Scientist: The target is an ATP-cone domain-containing protein from an unclassified member of Candidatus Saccharibacteria, possibly just one domain of it. The binder is an antibody Fv.

Target sequence: MTKTVVKRAGHSEDFDERKLYASVYASLIALRHTDQEAELVADKVVTYVKKWLEKKHEVTSRDLLHKAANVLISYNEDAAYLYQHHRSIS

Starting design: VH: QVQLQESGPGLVKPSETLSLTCAVSGYSISGDYSWGWIRQPPGKGLEWIGSINFLRRTYYNPSLKSRVTISVDTSKNQFSLKLSSVTAADTAVYYCAGADLENLSFENWGQGTLVTVSS VL: QSVLTQPPSVSAAPGQKVTISCSGSSSNIGWGDVSWYQQLPGTAPKRLIYDDDERPSGIPDRFSGSKSGTSATLGITGLQTGDEADYYCGTIDDGGHYVFGGGTKLEIK

Predicted structure:
Amino acid sequence: MTKTVVKRAGHSEDFDERKLYASVYASLIALRHTDQEAELVADKVVTYVKKWLEKKHEVTSRDLLHKAANVLISYNEDAAYLYQHHRSIS
Amino acid sequence: QVQLQESGPGLVKPSETLSLTCAVSGYSISGDYSWGWIRQPPGKGLEWIGSINFLRRTYYNPSLKSRVTISVDTSKNQFSLKLSSVTAADTAVYYCAGADLENLSFENWGQGTLVTVSS
Amino acid sequence: QSVLTQPPSVSAAPGQKVTISCSGSSSNIGWGDVSWYQQLPGTAPKRLIYDDDERPSGIPDRFSGSKSGTSATLGITGLQTGDEADYYCGTIDDGGHYVFGGGTKLEIK
């Protein structure tokens, strides 16, 4: 039930797992991994970030970025780097 | 229920290659984990050597990476460590461990095996 | 010379509280989630805390973790003689490499 609010410079919004999925997926595709690997990794990152959020009512966009990157780095360190430094598109 | 057990020679001669295997039971080596090697020289602290995940990406301690190889044998549900060109400084208890990819922490550890580098 | 700095030792009496610090940088503690490990004499390490402040099942709540900036702290209350062990902090850094603190020996007087 609990929705986690994401705070970003002067405003708030509900956590949207589809935005996270798309950003992780894009990082893997930019490194020319297959669609299948990108889907697998993005799904795993979203799954673990959602589990981490279960007890949180509010996080900053920076906190979300860092947790997602922490999960992603164990799959692909290059993707984690790109995710952190390329995700300004939103 | 995940259990890890190190095996390999307890004595290795200087300049040779230290070779260890970690048998994993209760979980598939191809599962969603990172599999690592950590060592501890007698009386000293823990040093991470390297890890390999189920996608076969390897991560190595920069101070050791020229000498380290970690690999997986899925048919035996095992992963292994090779450390080349050993010296007395490589004498340590060697642990294998599994890290949950959710939180990147080593939740399951083997018992450890002492490897002595001596002539 | 650990990447993460811990005091070499701390001591306290049974029943008291102790804290163990772990200092790092923005590329490790400031970036990754911190775990704490207990190593009883002659045994393999055991995870006490993950995700900065979460306890695995079976770890009593007298063990607690916290993080502020580039420093993390393990708290232990109600000290028992069985708590005498070495304690290590650890985290993954922004390059995907795992780093441990140098370890802290807890002595129960």

What is the site like?

Colleague: It is mostly helical, with the target's Leu40, Tyr48, Ile73 and Tyr75 among several lysines and acidic residues. HC and LC mark the binder's heavy and light chains, each numbered sequentially. Every structure, gain, loss and tie here is computed rather than measured.

Scientist: LC Gly96, in CDR-L3, grazes the target's Ile73. Is the LC Gly96→Phe candidate predicted to bind more or less tightly than its parent, the starting design?

Colleague: Far less tightly, with no reliable bound arrangement. The loop may need glycine's small size or backbone freedom.

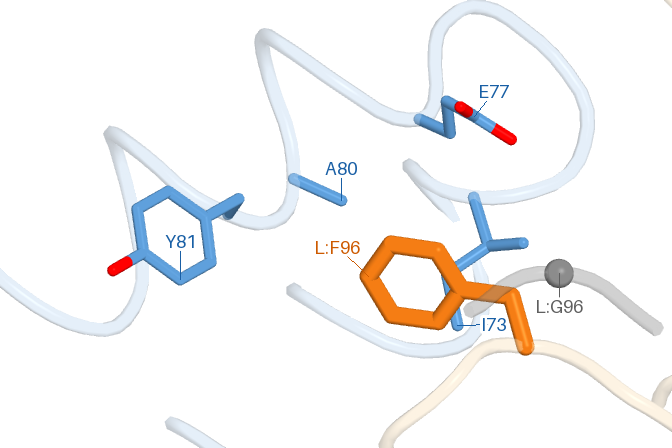
LC Gly96→Phe near target Ile73, Glu77, Ala80 and Tyr81, with the old side chain gray, the new one orange and target residues blue. Each close-up shows one of several predicted models, with close polar atoms joined by dashes; the discussion ignores those that don't recur across predictions.

Scientist: LC Gly32, in CDR-L1, brushes Asn70. Does LC Gly32→Ser raise predicted binding?

Colleague: No, it stays about the same, so the parent stands. Serine hydrogen-bonds to Asn70, but HC Leu104 loses its packing against Ser74, perhaps offsetting that.

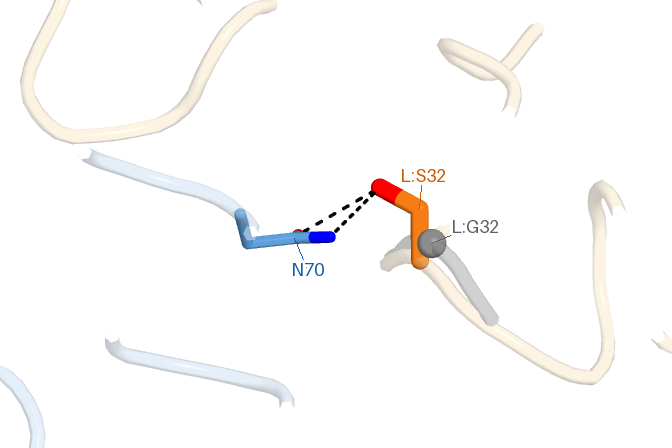
LC Gly32→Ser beside target Asn70.

Scientist: HC Ser34, in CDR-H1, has no lasting target contact. Does HC Ser34→Ala make a better predicted binder?

Colleague: Yes, and it becomes the parent. Alanine makes no lasting contact either, so the contacts don't explain the gain.

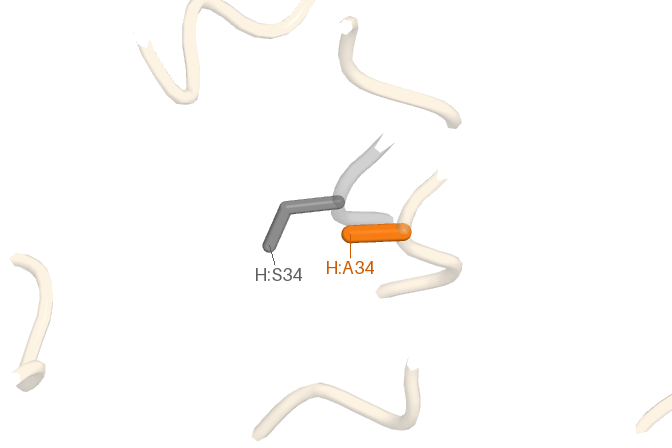
HC Ser34→Ala, with no target residue close enough to draw.

Scientist: HC Asn53 hydrogen-bonds to the backbone of Ser74 and Tyr75, and LC Asp33 forms a salt bridge with Lys67. LC Gly95 and Gly96 skim Ile73, the former also Glu77. Would HC Asn53→Asp + LC Asp33→Ser + LC Gly95→Ala + LC Gly96→Asp be a predicted improvement?

Colleague: No, a large setback, without a dependable binding pose. Aspartate lacks asparagine's hydrogen-bond donor, serine cannot form the salt bridge, and Gly96 is replaced again. Any of these could contribute.

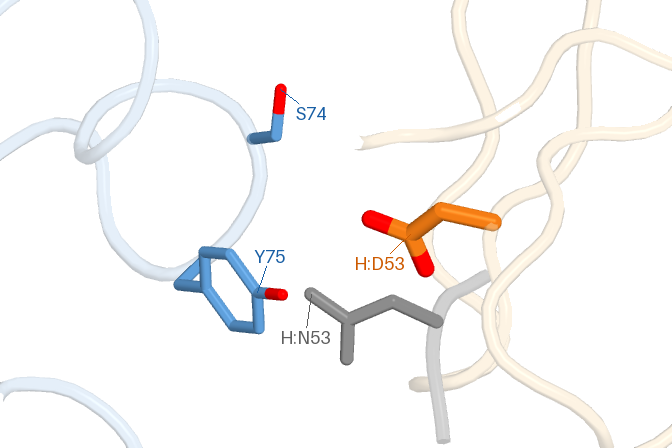
HC Asn53→Asp beside target Ser74 and Tyr75.

Scientist: HC Leu101, in CDR-H3, lies against Ser74 and Tyr75, and its backbone hydrogen-bonds to Ser74. Does HC Leu101→Pro send predicted binding up, down or nowhere?

Colleague: Up, giving a new parent. Proline rests on Tyr48 instead. HC Glu102 switches its salt bridge from Lys51 to Lys55 and gains a backbone hydrogen bond to Lys67. HC Phe54 meets Lys44, while HC Asp32 loses its bond to Tyr75. Proline's constrained ring may hold the loop in a favorable shape.

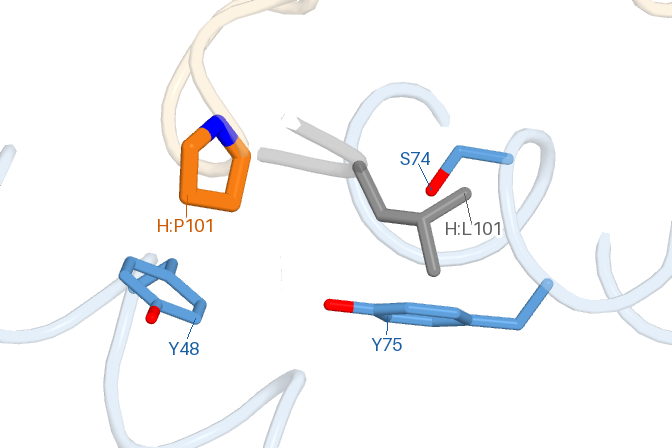
HC Leu101→Pro among target Tyr48, Ser74 and Tyr75.

Scientist: Nearby HC Ala99 makes no steady target contact. Is HC Ala99→Leu expected to tighten or loosen binding?

Colleague: Neither appreciably, so the parent stays. Leucine also stays clear of the target, and the Lys55 salt bridge merely passes from HC Glu102 to LC Glu54.

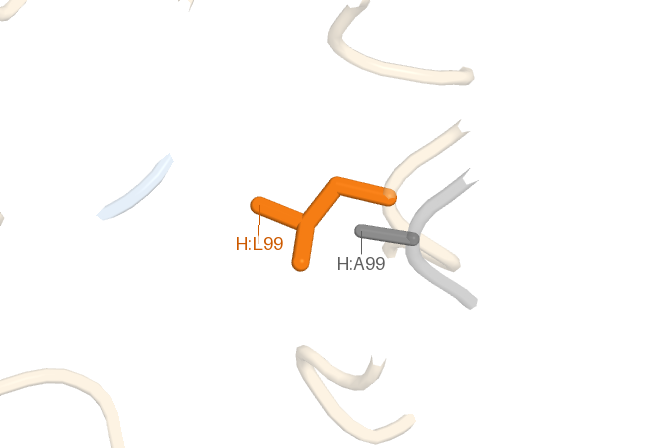
HC Ala99→Leu, with no target residue within drawing range.

Scientist: LC Gly95 lightly touches Ile73 and Glu77. Does LC Gly95→Asn help predicted binding?

Colleague: No, it is about level and isn't kept. Asparagine touches both just as lightly, suggesting room for a side chain but little for it to grip.

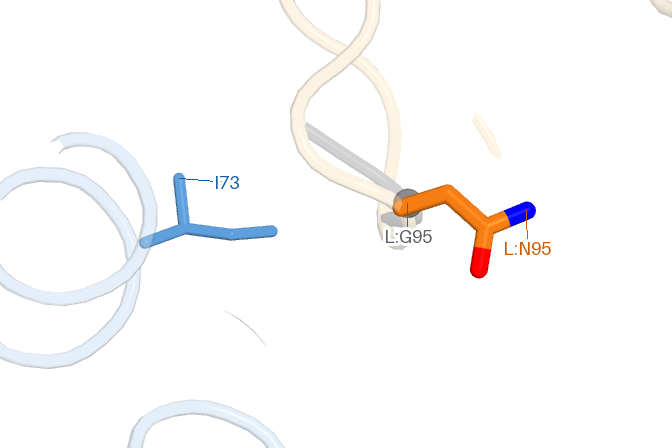
LC Gly95→Asn near target Ile73.

Scientist: HC Asp32 lies against Lys44 and Tyr48, with a salt bridge to the first and a hydrogen bond to the second. HC Tyr59 contacts Ser74 and hydrogen-bonds to Glu77 and the backbone of Ile73, Asn76 and Glu77. LC Gly30 grazes His66, and LC Gly96 grazes Ile73. Is HC Asp32→Ser + HC Tyr59→Leu + LC Gly30→Asn + LC Gly96→Ile a better predicted binder?

Colleague: No, a much worse one. HC Ser32 only brushes Tyr48, HC Leu59 and LC Ile96 lean on Glu77, and LC Asn30 still just grazes His66. The lost polar bonds probably matter, though replacing Gly96 could hurt too.

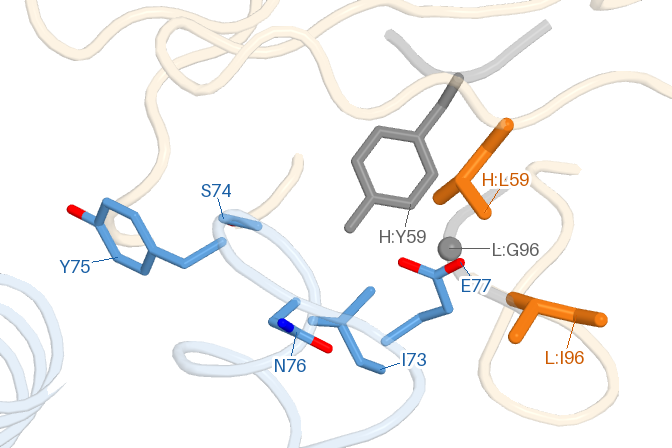
HC Tyr59→Leu + LC Gly96→Ile near target Ile73, Ser74, Tyr75, Asn76 and Glu77.

Scientist: HC Pro101 rests on Tyr48. Would swapping the parent for HC Pro101→Phe be a predicted step forward?

Colleague: No, a big step back, although phenylalanine reaches Tyr48, Ser74 and Tyr75. HC Glu102 returns from Lys55 to Lys51 and loses its backbone bond to Lys67. With proline ahead of both leucine and phenylalanine, loop shape seems to matter more here than bulk.

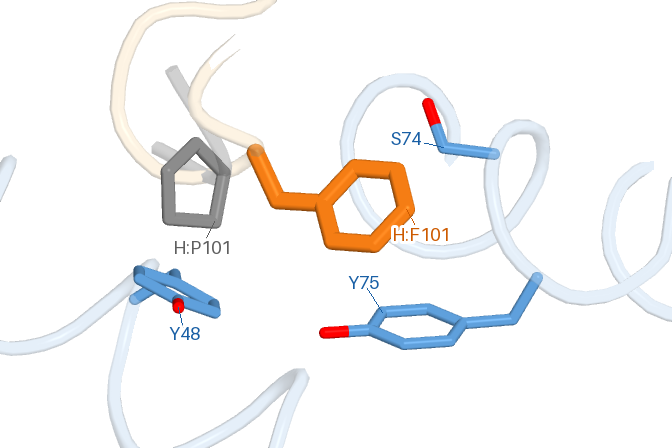
HC Pro101→Phe among target Tyr48, Ser74 and Tyr75.

Scientist: HC Arg56, in CDR-H2, has no persistent target contact. Up, down or flat for HC Arg56→Gly?

Colleague: Predicted binding is about flat, and the parent stays. Glycine makes no steady contact either, so this arginine probably contributes little.

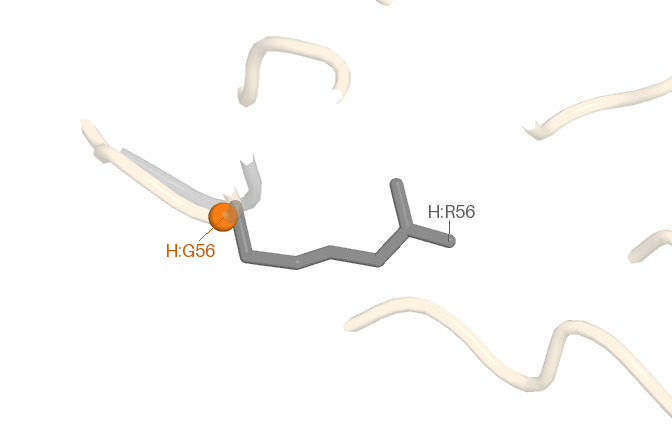
HC Arg56→Gly, with no target residue near enough to show.

Scientist: HC Leu104, in CDR-H3, sits against Ser74. Is HC Leu104→Val predicted to bind more or less tightly?

Colleague: About equally, so it isn't adopted. Valine keeps that contact, and LC Asp33 gains a backbone hydrogen bond to Asn70. A smaller aliphatic side chain apparently suffices.

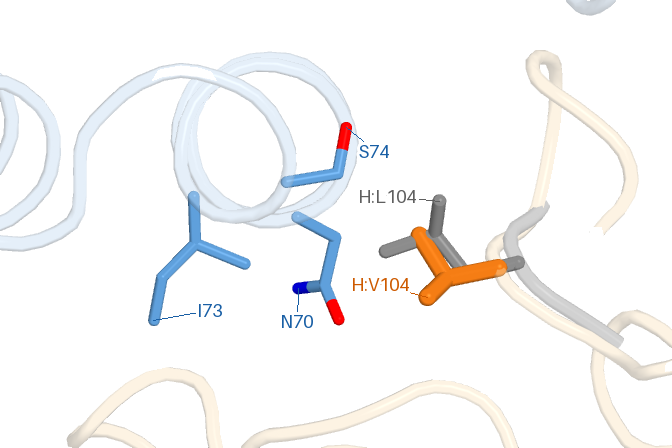
HC Leu104→Val near target Asn70, Ile73 and Ser74.

Scientist: HC Tyr59 has its hydrogen bonds around Glu77, HC Leu104 meets Ser74, LC Ile92 presses on Ile73, and LC Gly95 skims Ile73 and Glu77. Does HC Tyr59→Trp + HC Leu104→Val + LC Ile92→Pro + LC Gly95→Asn raise predicted binding?

Colleague: Yes, and all four enter the parent. Tryptophan gives up the backbone bonds but covers Ser74, Tyr75 and Glu77, still hydrogen-bonding to Glu77. The other three touch only lightly. LC Asp33 gains packing and a backbone bond with Asn70, while HC Phe54 leaves Lys44. The valine and asparagine were neutral alone, which hints at the broad indole ring or the proline, but the gain may need the combination.

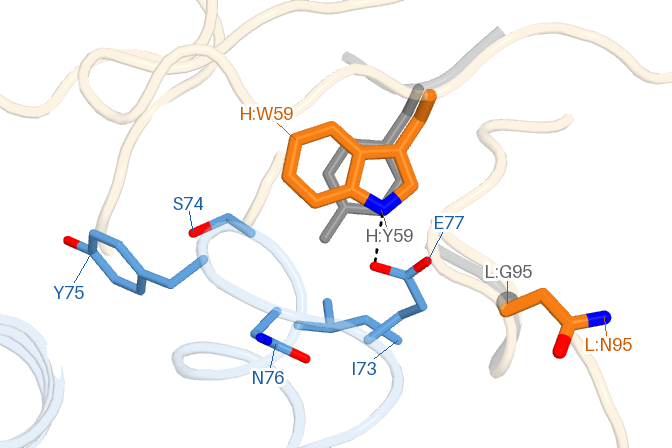
HC Tyr59→Trp + LC Gly95→Asn near target Ile73, Ser74, Tyr75, Asn76 and Glu77.

Scientist: HC Arg57 lies against Asn76 and forms salt bridges with Glu77 and Asp78. LC Asp51 pairs with Lys67, which HC Asn103 grazes, and LC Asp93 brushes Ile73. Does HC Arg57→Tyr + HC Asn103→Asp + LC Asp51→Gly + LC Asp93→Tyr make a better predicted binder?

Colleague: No, a worse one. HC Tyr57 hydrogen-bonds to Glu37 and meets Tyr75, LC Gly51 loses contact, and the other two remain marginal. Losing charge pairs on both chains is a plausible cause.

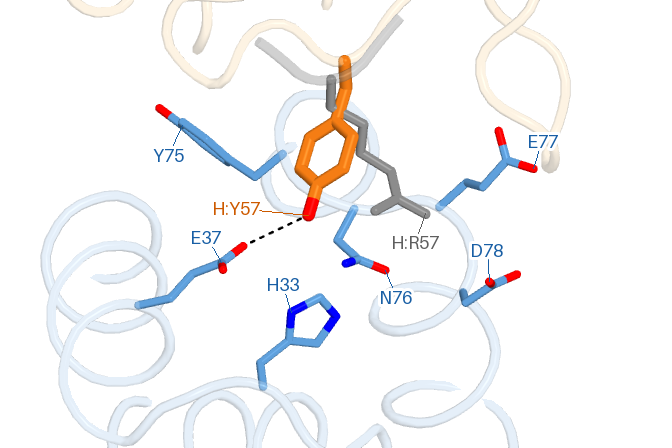
HC Arg57→Tyr with target His33, Glu37, Tyr75, Asn76, Glu77 and Asp78.

Scientist: HC Phe54 nestles against Leu40 and Tyr75. HC Glu102 lies along Tyr48, Lys51 and Trp52, its backbone bonded to Lys67. LC Gly32 grazes Asn70, and LC Asp51 pairs with Lys67. Would HC Phe54→Trp + HC Glu102→Asp + LC Gly32→Ile + LC Asp51→Leu be a predicted improvement?

Colleague: No, a major setback. HC Trp54 trades Leu40 for Lys44 and Ser74. The shorter HC Asp102 gains a Lys67 salt bridge but loses Lys51 and Trp52. Both new LC side chains press on Asn70, and the LC Asp51 bridge is gone. HC Trp59 and Arg57 also lose contacts, so the added bulk may shift the fit.

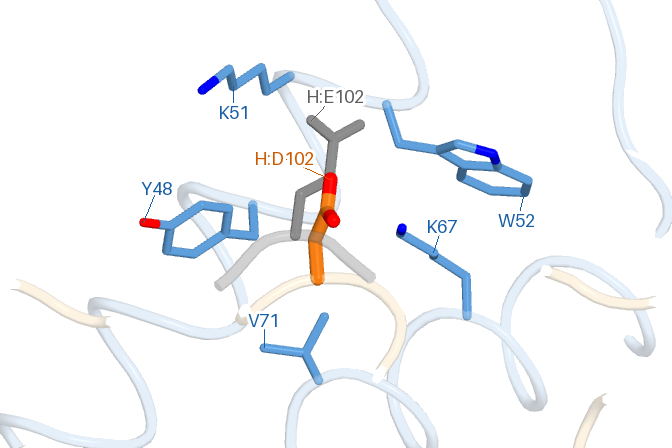
HC Glu102→Asp with target Tyr48, Lys51, Trp52, Lys67 and Val71.

Scientist: HC Asp32 holds Lys44 and Tyr48, HC Phe54 meets Leu40 and Tyr75, and HC Leu55 skims Glu37, Leu40 and Val41. LC Asp33 engages Lys67 and Asn70. Up, down or flat for HC Asp32→Ala + HC Phe54→Asp + HC Leu55→Arg + LC Asp33→Ser?

Colleague: Predicted binding goes far down. HC Asp54 pairs with Lys44, and HC Arg55 pairs with Glu37 while lying against Leu40 and Tyr75. But HC Ala32 only brushes Tyr48, LC Ser33 keeps just the backbone bond to Asn70, and HC Arg57 loses Asn76 and Asp78. The new salt bridges apparently cannot make up for the original ones and the aromatic packing.

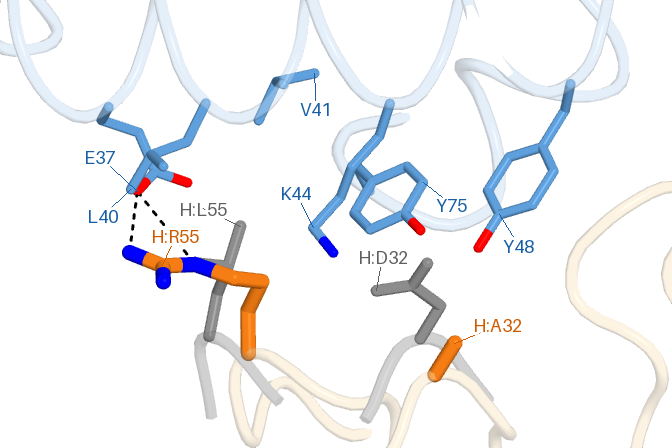
HC Leu55→Arg + HC Asp32→Ala with target Glu37, Leu40, Val41, Lys44, Tyr48 and Tyr75.

Scientist: Which design is best overall?

Colleague: The one carrying HC Ser34→Ala + HC Tyr59→Trp + HC Leu101→Pro + HC Leu104→Val + LC Ile92→Pro + LC Gly95→Asn. It is predicted to bind far better than the start, with a confidently modelled interface.

Final design: VH: QVQLQESGPGLVKPSETLSLTCAVSGYSISGDYAWGWIRQPPGKGLEWIGSINFLRRTWYNPSLKSRVTISVDTSKNQFSLKLSSVTAADTAVYYCAGADPENVSFENWGQGTLVTVSS VL: QSVLTQPPSVSAAPGQKVTISCSGSSSNIGWGDVSWYQQLPGTAPKRLIYDDDERPSGIPDRFSGSKSGTSATLGITGLQTGDEADYYCGTPDDNGHYVFGGGTKLEIK

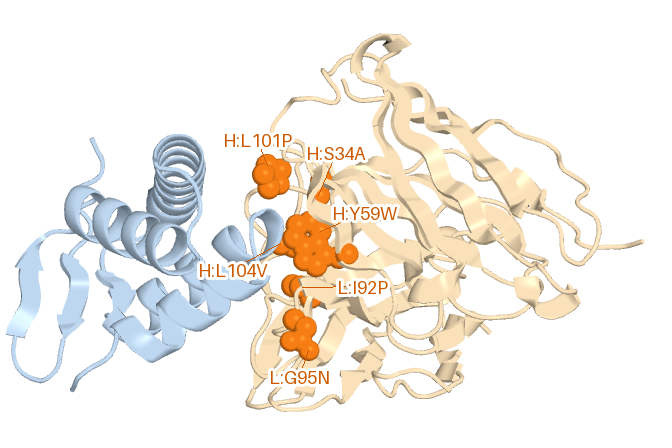
The final complex, with the target pale blue, the binder pale orange and side chains that differ from the start as orange spheres.

Scientist: What does this target want from a binder?

Colleague: The predictions favor aromatic rings flanked by matched charges. HC Phe54 covers Leu40 and Tyr75, HC Trp59 spans Ser74, Tyr75 and Glu77, and LC Trp31 covers Ala69, Asn70 and Ile73. HC Asp32 pairs with Lys44, LC Asp33 and Asp51 with Lys67, and HC Arg57 with Glu77 and Asp78. HC Asn53 hydrogen-bonds to the Ser74 backbone, and HC Glu102 reaches along Tyr48, Lys51 and Trp52. Support for these comes from contacts and combined mutations.

Single mutations give clearer evidence for alanine at HC 34 and proline at HC 101. The predictions argue against phenylalanine at HC 101, against replacing LC Gly96 and, less directly, against trading established salt bridges for new contacts.